Mutations in a minibinder against an XRE family transcriptional regulator

The target is an XRE family transcriptional regulator from Campylobacterales, or possibly one domain of it.

Target sequence: MKDIENLNKDYVQNLYITIGKNVKKIREEKKVSQLALAQAIGHKSVTVISCCEICYKNYHFNIEHLAKIAYVLDVDIEDFFKIK

Starting binder sequence: GLEEEFRKLLEKVIKEKNPDDYTEEIPKLFHELLKEKVKERLGLSDEEVDEEELFELFMKKSSIFLNRFAEKMEKGKADAEKEFEFMKEILNQ

Co-folded model of the target and the binder:
């Protein structure tokens, strides 16, 4: 097993930032507004989508968010984890 | 001050009609405004503000404002003065 102390201290945060950017990119490619996405996944809060897309104050998408977003946007959940 | 900056931001966003401008810049400035309002009401310094409680309050109040604003924007019915007055009502609750 690798030593966790050797993991880059920013790795997890950078992963959340990548996920937020990918959600935003894919949502925009599908021409879906943040309001429409929020409504489609049952949250009814543009602020949640907005903050998660940019990781505002470390607020980020969780797995439940990503599963619902992938479903309604008709993409694979793995697409949100791709590093450009 | 921050209220006048917020009003100008609403005017800009309504005029330009760029959805991403209102979903990023407006929440950030709303958060700053809410923090200043809480500090004023409770007589707190920056260091005395509970940032986690403030963030939870921000999420609640911003959700009310931004959902309405986004709906108005998508219907072409957003009016900067009306939405600015609504923002002030929400902050004063």
């Amino acid at each position: 097993m690798k030593d966790i102390e050797n993991l880059n201290k920013d790795y997890v945060q950078n992963l959340y930032i990548t996920i937020g950017k990918n959600v935003k990119k894919i949502r925009e490619e599908k021409k879906v507004s943040q309001l429409a996405l929020a409504q489609a996944i049952g949250h009814k809060s543009v602020t949640v989508i907005s903050c998660c897309e940019i990781c505002y104050k470390n607020y980020h998408f969780n797995i439940e968010h990503l599963a619902k977003i992938a479903y309604v946007l008709d993409v694979d959940i793995e697409d949100f984890f791709k590093i450009k | 001050g921050l209220e006048e900056e917020f009003r100008k931001l609403l005017e800009k966003v309504i005029k330009e009609k760029n959805p991403d401008d209102y979903t990023e810049e407006i929440p950030k400035l709303f958060h700053e405004l809410l923090k200043e309002k809480v500090k004023e009401r409770l007589g707190l310094s920056d260091e005395e503000v509970d940032e986690e409680e403030l963030f939870e309050l921000f999420m609640k109040k911003s959700s009310i404002f931004l959902n309405r604003f986004a709906e108005k924007m998508e219907k072409g019915k957003a009016d900067a003065e009306k939405e600015f007055e609504f923002m002030k009502e929400i902050l004063n609750q």

Computation decides whether each mutation helps binding, harms it or leaves it alone, so all structures and outcomes here are predictions, not measurements.

The first step, H31E + N67W, gives a far poorer predicted binder than the starting design, which remains the incumbent. In the starting binder, H31 on helix 2 hydrogen bonds to target Y56 and rests against Y56 and K57, while N67 on helix 3 touches target S45 and hydrogen bonds to the backbone of V46. The mutant cannot be placed reliably on the target, and this step alone cannot divide the blame.

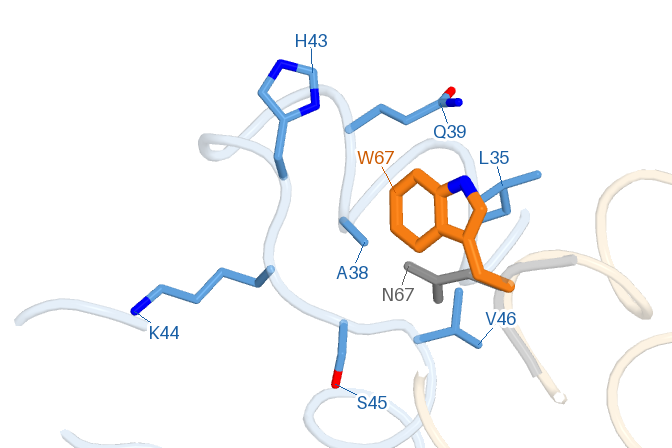
Binder N67W near target L35, S45 and V46, with the old side chain in gray, the new one in orange and target residues in blue. In every panel, a dashed line is a polar contact in that particular model; only those that persist from model to model count as bonds in the text.

H31E by itself is also a much poorer predicted binder, again without a dependable docked structure. Glutamate might seem a good partner for target K57, but it probably cannot replace the histidine ring against target Y56. This mutation is damaging enough alone, which leaves the effect of N67W unknown.

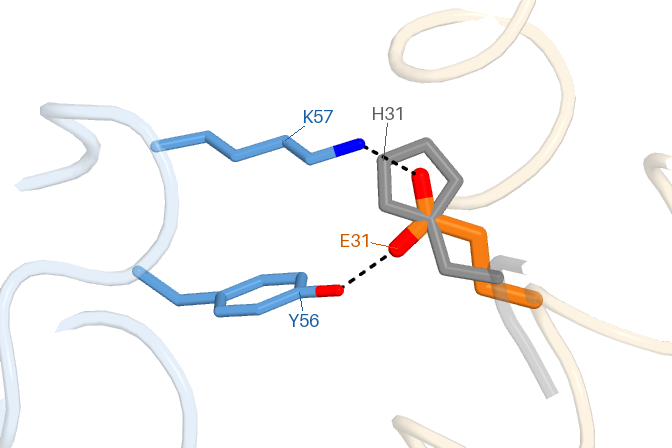
Binder H31E beside target Y56 and K57.

S62L makes the design a far poorer predicted binder. The serine, on binder helix 3, sits against target T47 and hydrogen bonds with it, partly through backbone. Leucine keeps the contact but none of that bonding. Over on helix 2, binder D20 loses its salt bridge to target K24, and binder T23 its hydrogen bonds to target Q34 and S50, suggesting that the extra bulk shifts the whole binder.

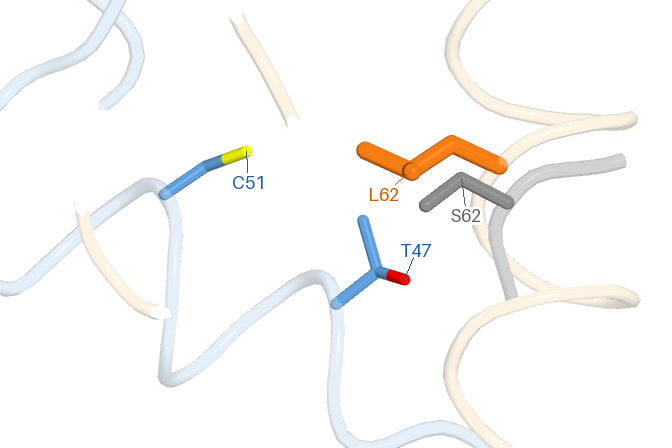
Binder S62L with target T47 and C51.

With F55Y, the result is a much poorer predicted binder. Binder F55, on helix 3, lies against Y56, K57 and Y59 in a target loop. Tyrosine adds only a hydroxyl, yet no convincing complex emerges. The site may lack the room or the hydrogen bond partner for a polar tip on the ring.

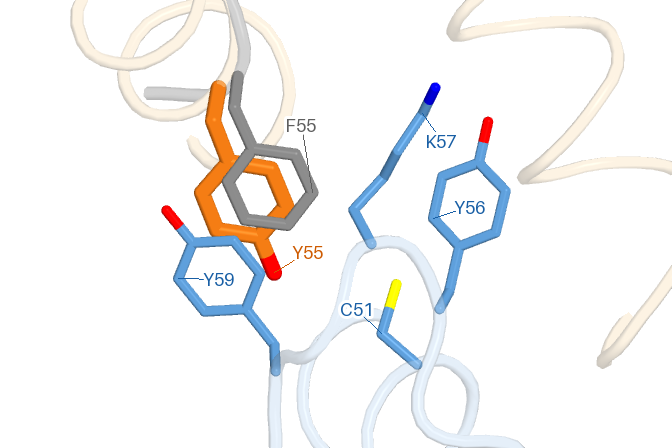
Binder F55Y among target Y56, K57 and Y59.

Next comes M59T, a far poorer predicted binder than the incumbent. Binder M59 reaches from helix 3 to target T47, V48 and Y59. The mutant's placement is too uncertain to read contacts from, but a short, branched threonine probably cannot cover the surface that a long, flexible methionine does.

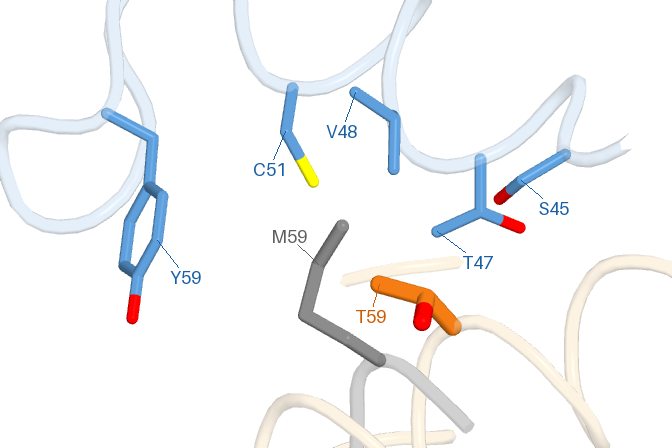
Binder M59T facing target T47, V48 and Y59.

L66Y yields a much poorer predicted binder. The leucine on binder helix 3 makes a nonpolar contact with target V46, a natural pairing of aliphatic side chains. With tyrosine the binder finds no well-defined position, perhaps because the larger ring does not fit where the helix meets the target.

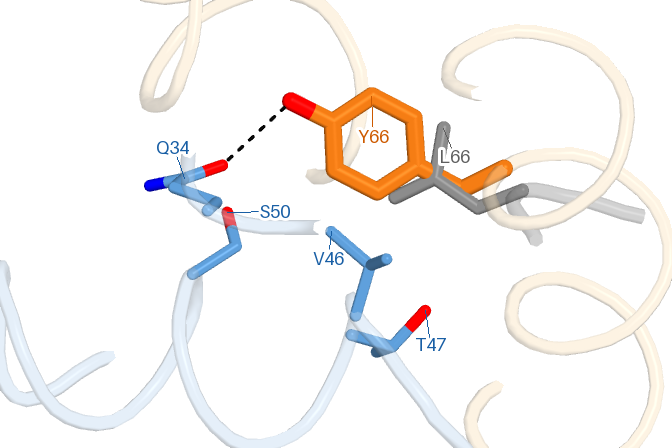
Binder L66Y near target Q34, V46, T47 and S50.

The M59F mutant is a far poorer predicted binder. Phenylalanine keeps the position hydrophobic, but no trustworthy complex results. The patch formed by target T47, V48 and Y59 seems to need methionine's slim, adaptable shape as well as its nonpolar character.

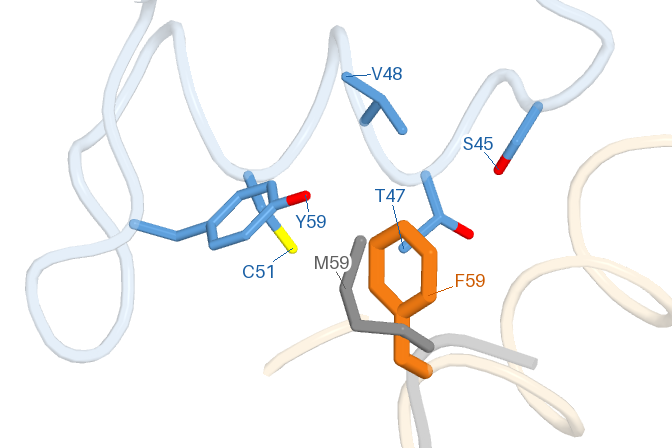
Binder M59F alongside target T47, V48 and Y59.

K17G + E71M produces a better predicted binder, and both mutations pass into the new incumbent. Binder position 17 is in a loop and has no consistent target contact as either residue. Position 71, on helix 3, only grazes target L35 before and after. The contacts therefore do not explain the gain. Glycine may ease the loop, or methionine may be a better neighbor for leucine than a charged glutamate is, but neither mutation is tested alone.

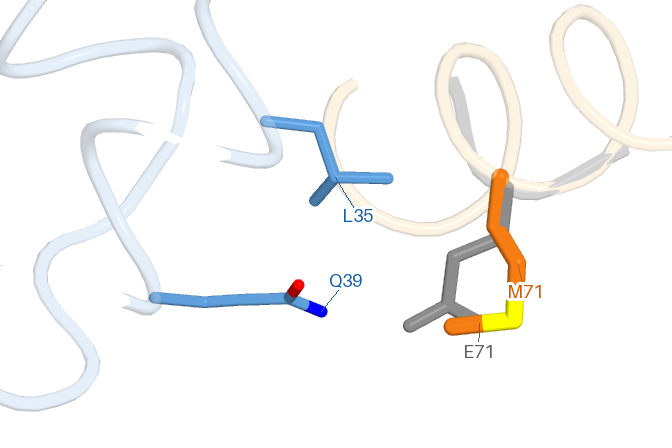
Binder E71M near target L35 and Q39.

Against this new incumbent, M59Q is a much poorer predicted binder. Glutamine is unbranched and about as long as methionine, but it brings a polar amide to the spot that meets target T47, V48 and Y59, and the docking becomes unreliable. Together with threonine and phenylalanine, it suggests that shape and hydrophobicity both matter here.

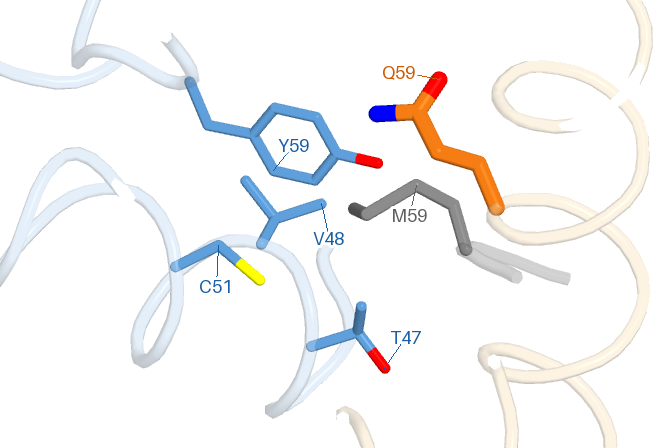
Binder M59Q with target T47, V48, C51 and Y59.

Combining F58L + L66I gives a far poorer predicted binder. On the incumbent's helix 3, F58 presses against target C51 and Y56, and L66 against target V46 and T47. Both replacements remain hydrophobic, yet the mutant has no credible binding position. The lost aromatic ring could be responsible, as could isoleucine's branching close to the backbone, or both.

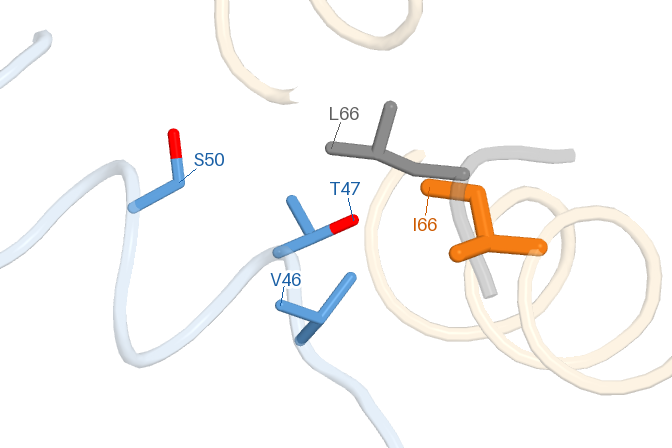
Binder L66I beside target V46, T47 and S50.

E24Y is a better predicted binder and becomes the incumbent. The glutamate on binder helix 2 touches only target I54. Tyrosine keeps that contact, extends across target K24 and S50, and hydrogen bonds to target K24, Q34 and E53. The gain plausibly comes from matching a mixed surface, with a ring to cover the nonpolar parts and a hydroxyl to engage the polar groups around them.

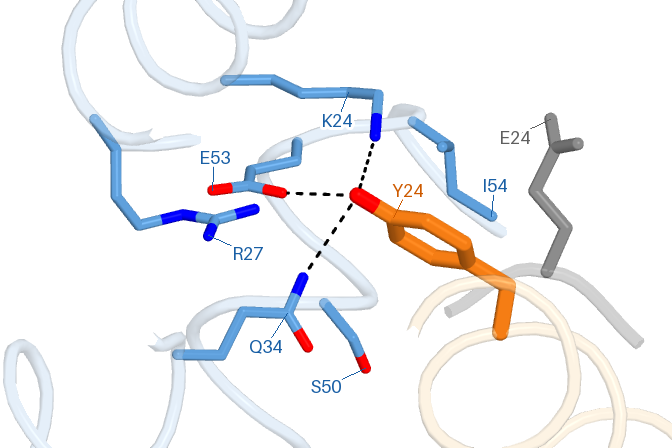
Binder E24Y among target K24, Q34, S50, E53 and I54.

A70V leaves the design about as good a predicted binder as before, so the incumbent keeps alanine. On binder helix 3, A70 touches target L35, and valine reaches target V46 as well. There appears to be room for a slightly larger nonpolar group, but the added contact brings no clear benefit.

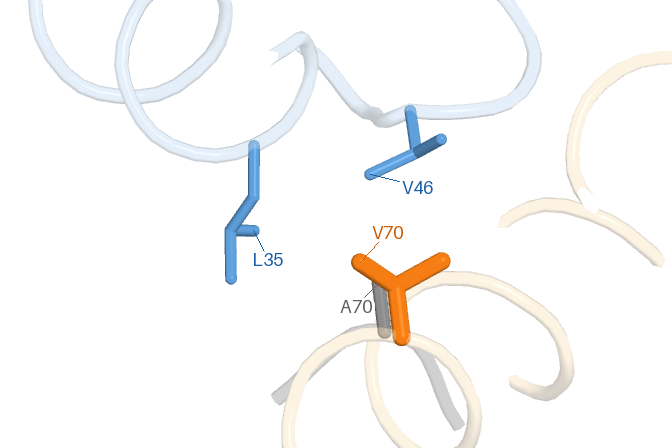
Binder A70V with target L35 and V46.

F55M makes a poorer predicted binder. Methionine meets the same target residues as phenylalanine, Y56, K57 and Y59, while binder Y24 loses its hydrogen bond to target K24. Having the same neighbors need not mean fitting them equally well, and a flat ring probably suits this tyrosine-rich loop better than a flexible chain.

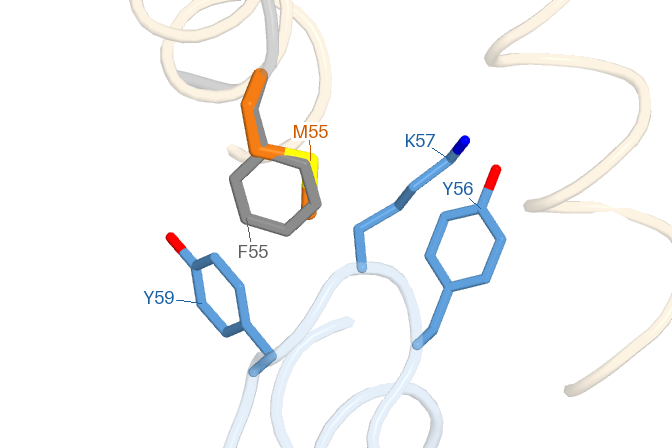
Binder F55M facing target Y56, K57 and Y59.

The step to N67H also gives a poorer predicted binder. Asparagine's hydrogen bond to the backbone of target V46 disappears, and histidine merely brushes target L35, Q39, S45 and V46. Binder M71 settles against target L35, but binder T23 and F58 lose touch with target V46 and T47, respectively. The ring apparently cannot reproduce the small amide's bonding geometry.

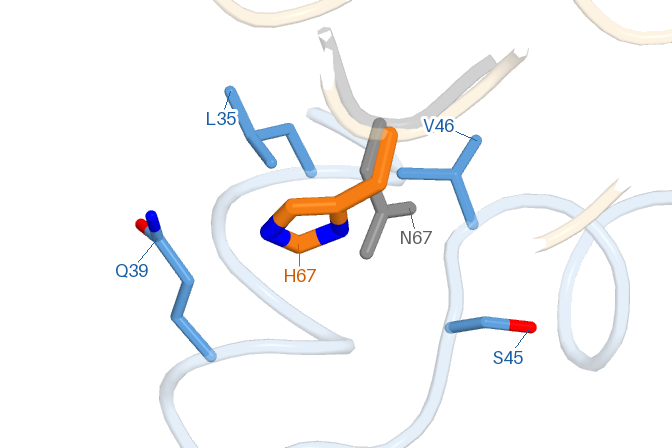
Binder N67H near target L35, Q39, S45 and V46.

At the same position, N67M is a far poorer predicted binder. Methionine has no side-chain donor for the backbone of target V46 and lies against target L35 and K44 instead. Binder M71 again gains contact with target L35, but binder D20 loses its salt bridge to target K24, and binder T23 parts from target V46. New nonpolar contacts seem a poor trade for a well-placed hydrogen bond.

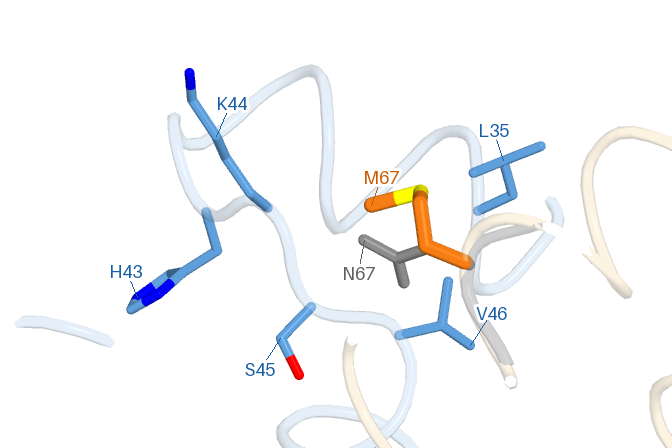
Binder M67 from the N67M mutation, with target L35, K44, S45 and V46.

M59H results in a much poorer predicted binder. Histidine hydrogen bonds to target Y59 but gives up methionine's packing against target T47, V48 and Y59. Its neighbors change too: binder F58 exchanges target C51 for Y59, binder F55 leaves target Y56, and binder S62 no longer sits snugly on target T47. This fits the idea that a pliable nonpolar side chain here helps seat helix 3.

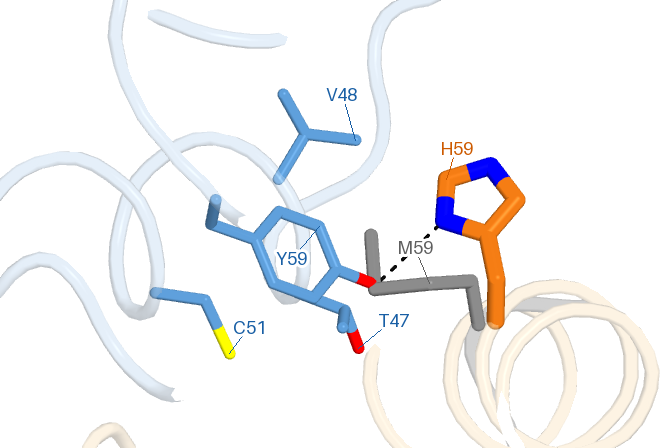
Binder M59H beside target T47, V48, C51 and Y59.

With Y24R + L66F, the design is a far poorer predicted binder. Arginine holds none of the tyrosine's contacts, possibly because target K24 and R27 repel it. Phenylalanine only skims target T47, whereas leucine fits against both V46 and T47. Binder T23 also loses its contact with target V46 and its backbone hydrogen bond with S50, and binder S62 its packing against target T47. Either mutation could account for the decline.

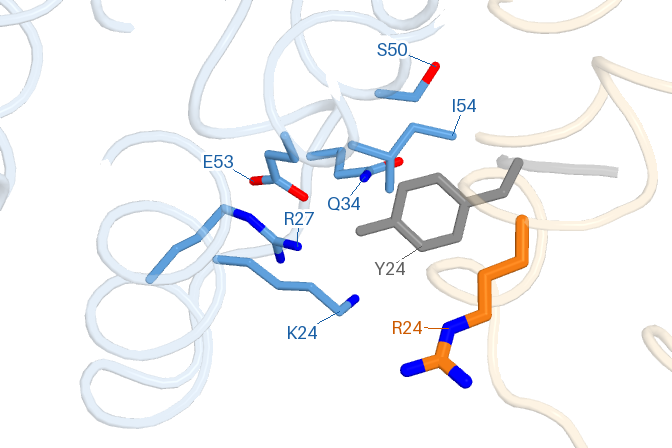
Binder Y24R among target K24, R27, Q34, E53 and I54.

P27V gives a better predicted binder and is carried forward. Proline, within binder helix 2, scarcely reaches target S50, whereas valine rests against target C51. Nearby, binder D21 gains a salt bridge to target K24, though it also approaches the like-charged target E28. Binder T23 swaps its backbone hydrogen bond with target S50 for a side-chain one and leaves target V46, and binder Y24 loses its hydrogen bond to target K24. The benefit may come from the new nonpolar contact, from relieving the helix of a proline, or from both.

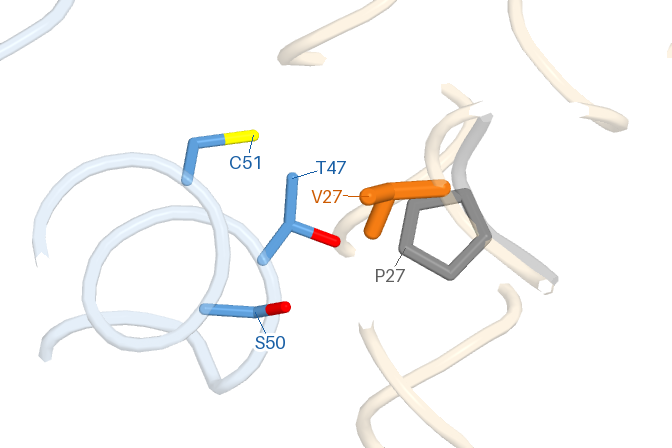
Binder P27V with target T47, S50 and C51.

The best design overall carries K17G + E24Y + P27V + E71M and is a far better predicted binder than the start, with a confidently modelled interface.

Final binder sequence: GLEEEFRKLLEKVIKEGNPDDYTYEIVKLFHELLKEKVKERLGLSDEEVDEEELFELFMKKSSIFLNRFAMKMEKGKADAEKEFEFMKEILNQ

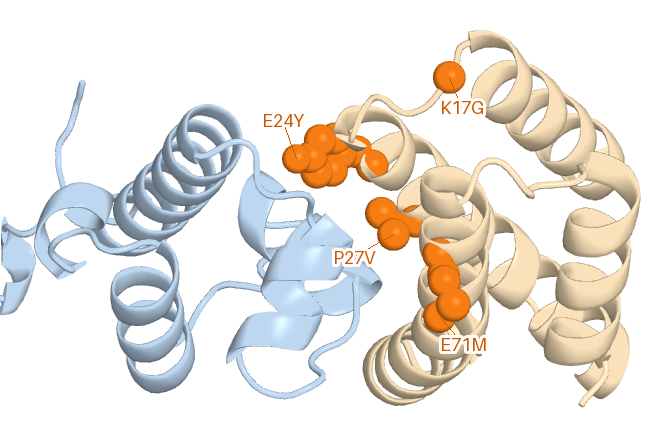
The whole final complex, with the target in pale blue, the binder in pale orange and the side chains that differ from the start as orange spheres.

The predictions favor a binder whose helix 3 lays closely fitted nonpolar side chains along the target from V46 to Y59. That means phenylalanine at binder position 55 for target Y56, K57 and Y59, methionine at 59 for target T47, V48 and Y59, and leucine at 66 for target V46. Binder F58 covers target C51 and Y56, though it is never varied alone. Among these, small polar residues are preferred: binder S62 and N67 hydrogen bond to target T47 and the V46 backbone. Binder position 70 accepts alanine or valine.

On binder helix 2, the predictions favor tyrosine at 24 for the mixed surface around target Q34, E53 and I54, valine over proline at 27 beside target C51, and histidine at 31 against target Y56. Binder D20, D21, T23, S63 and E74 add modelled salt bridges and hydrogen bonds whose importance is untested, and G17 and M71 are supported only as a pair. The changes to avoid in the binder are an acid at 31, extra bulk at 62 or 66, larger replacements for the amide at 67, and even conservative-looking swaps at 55 and 59.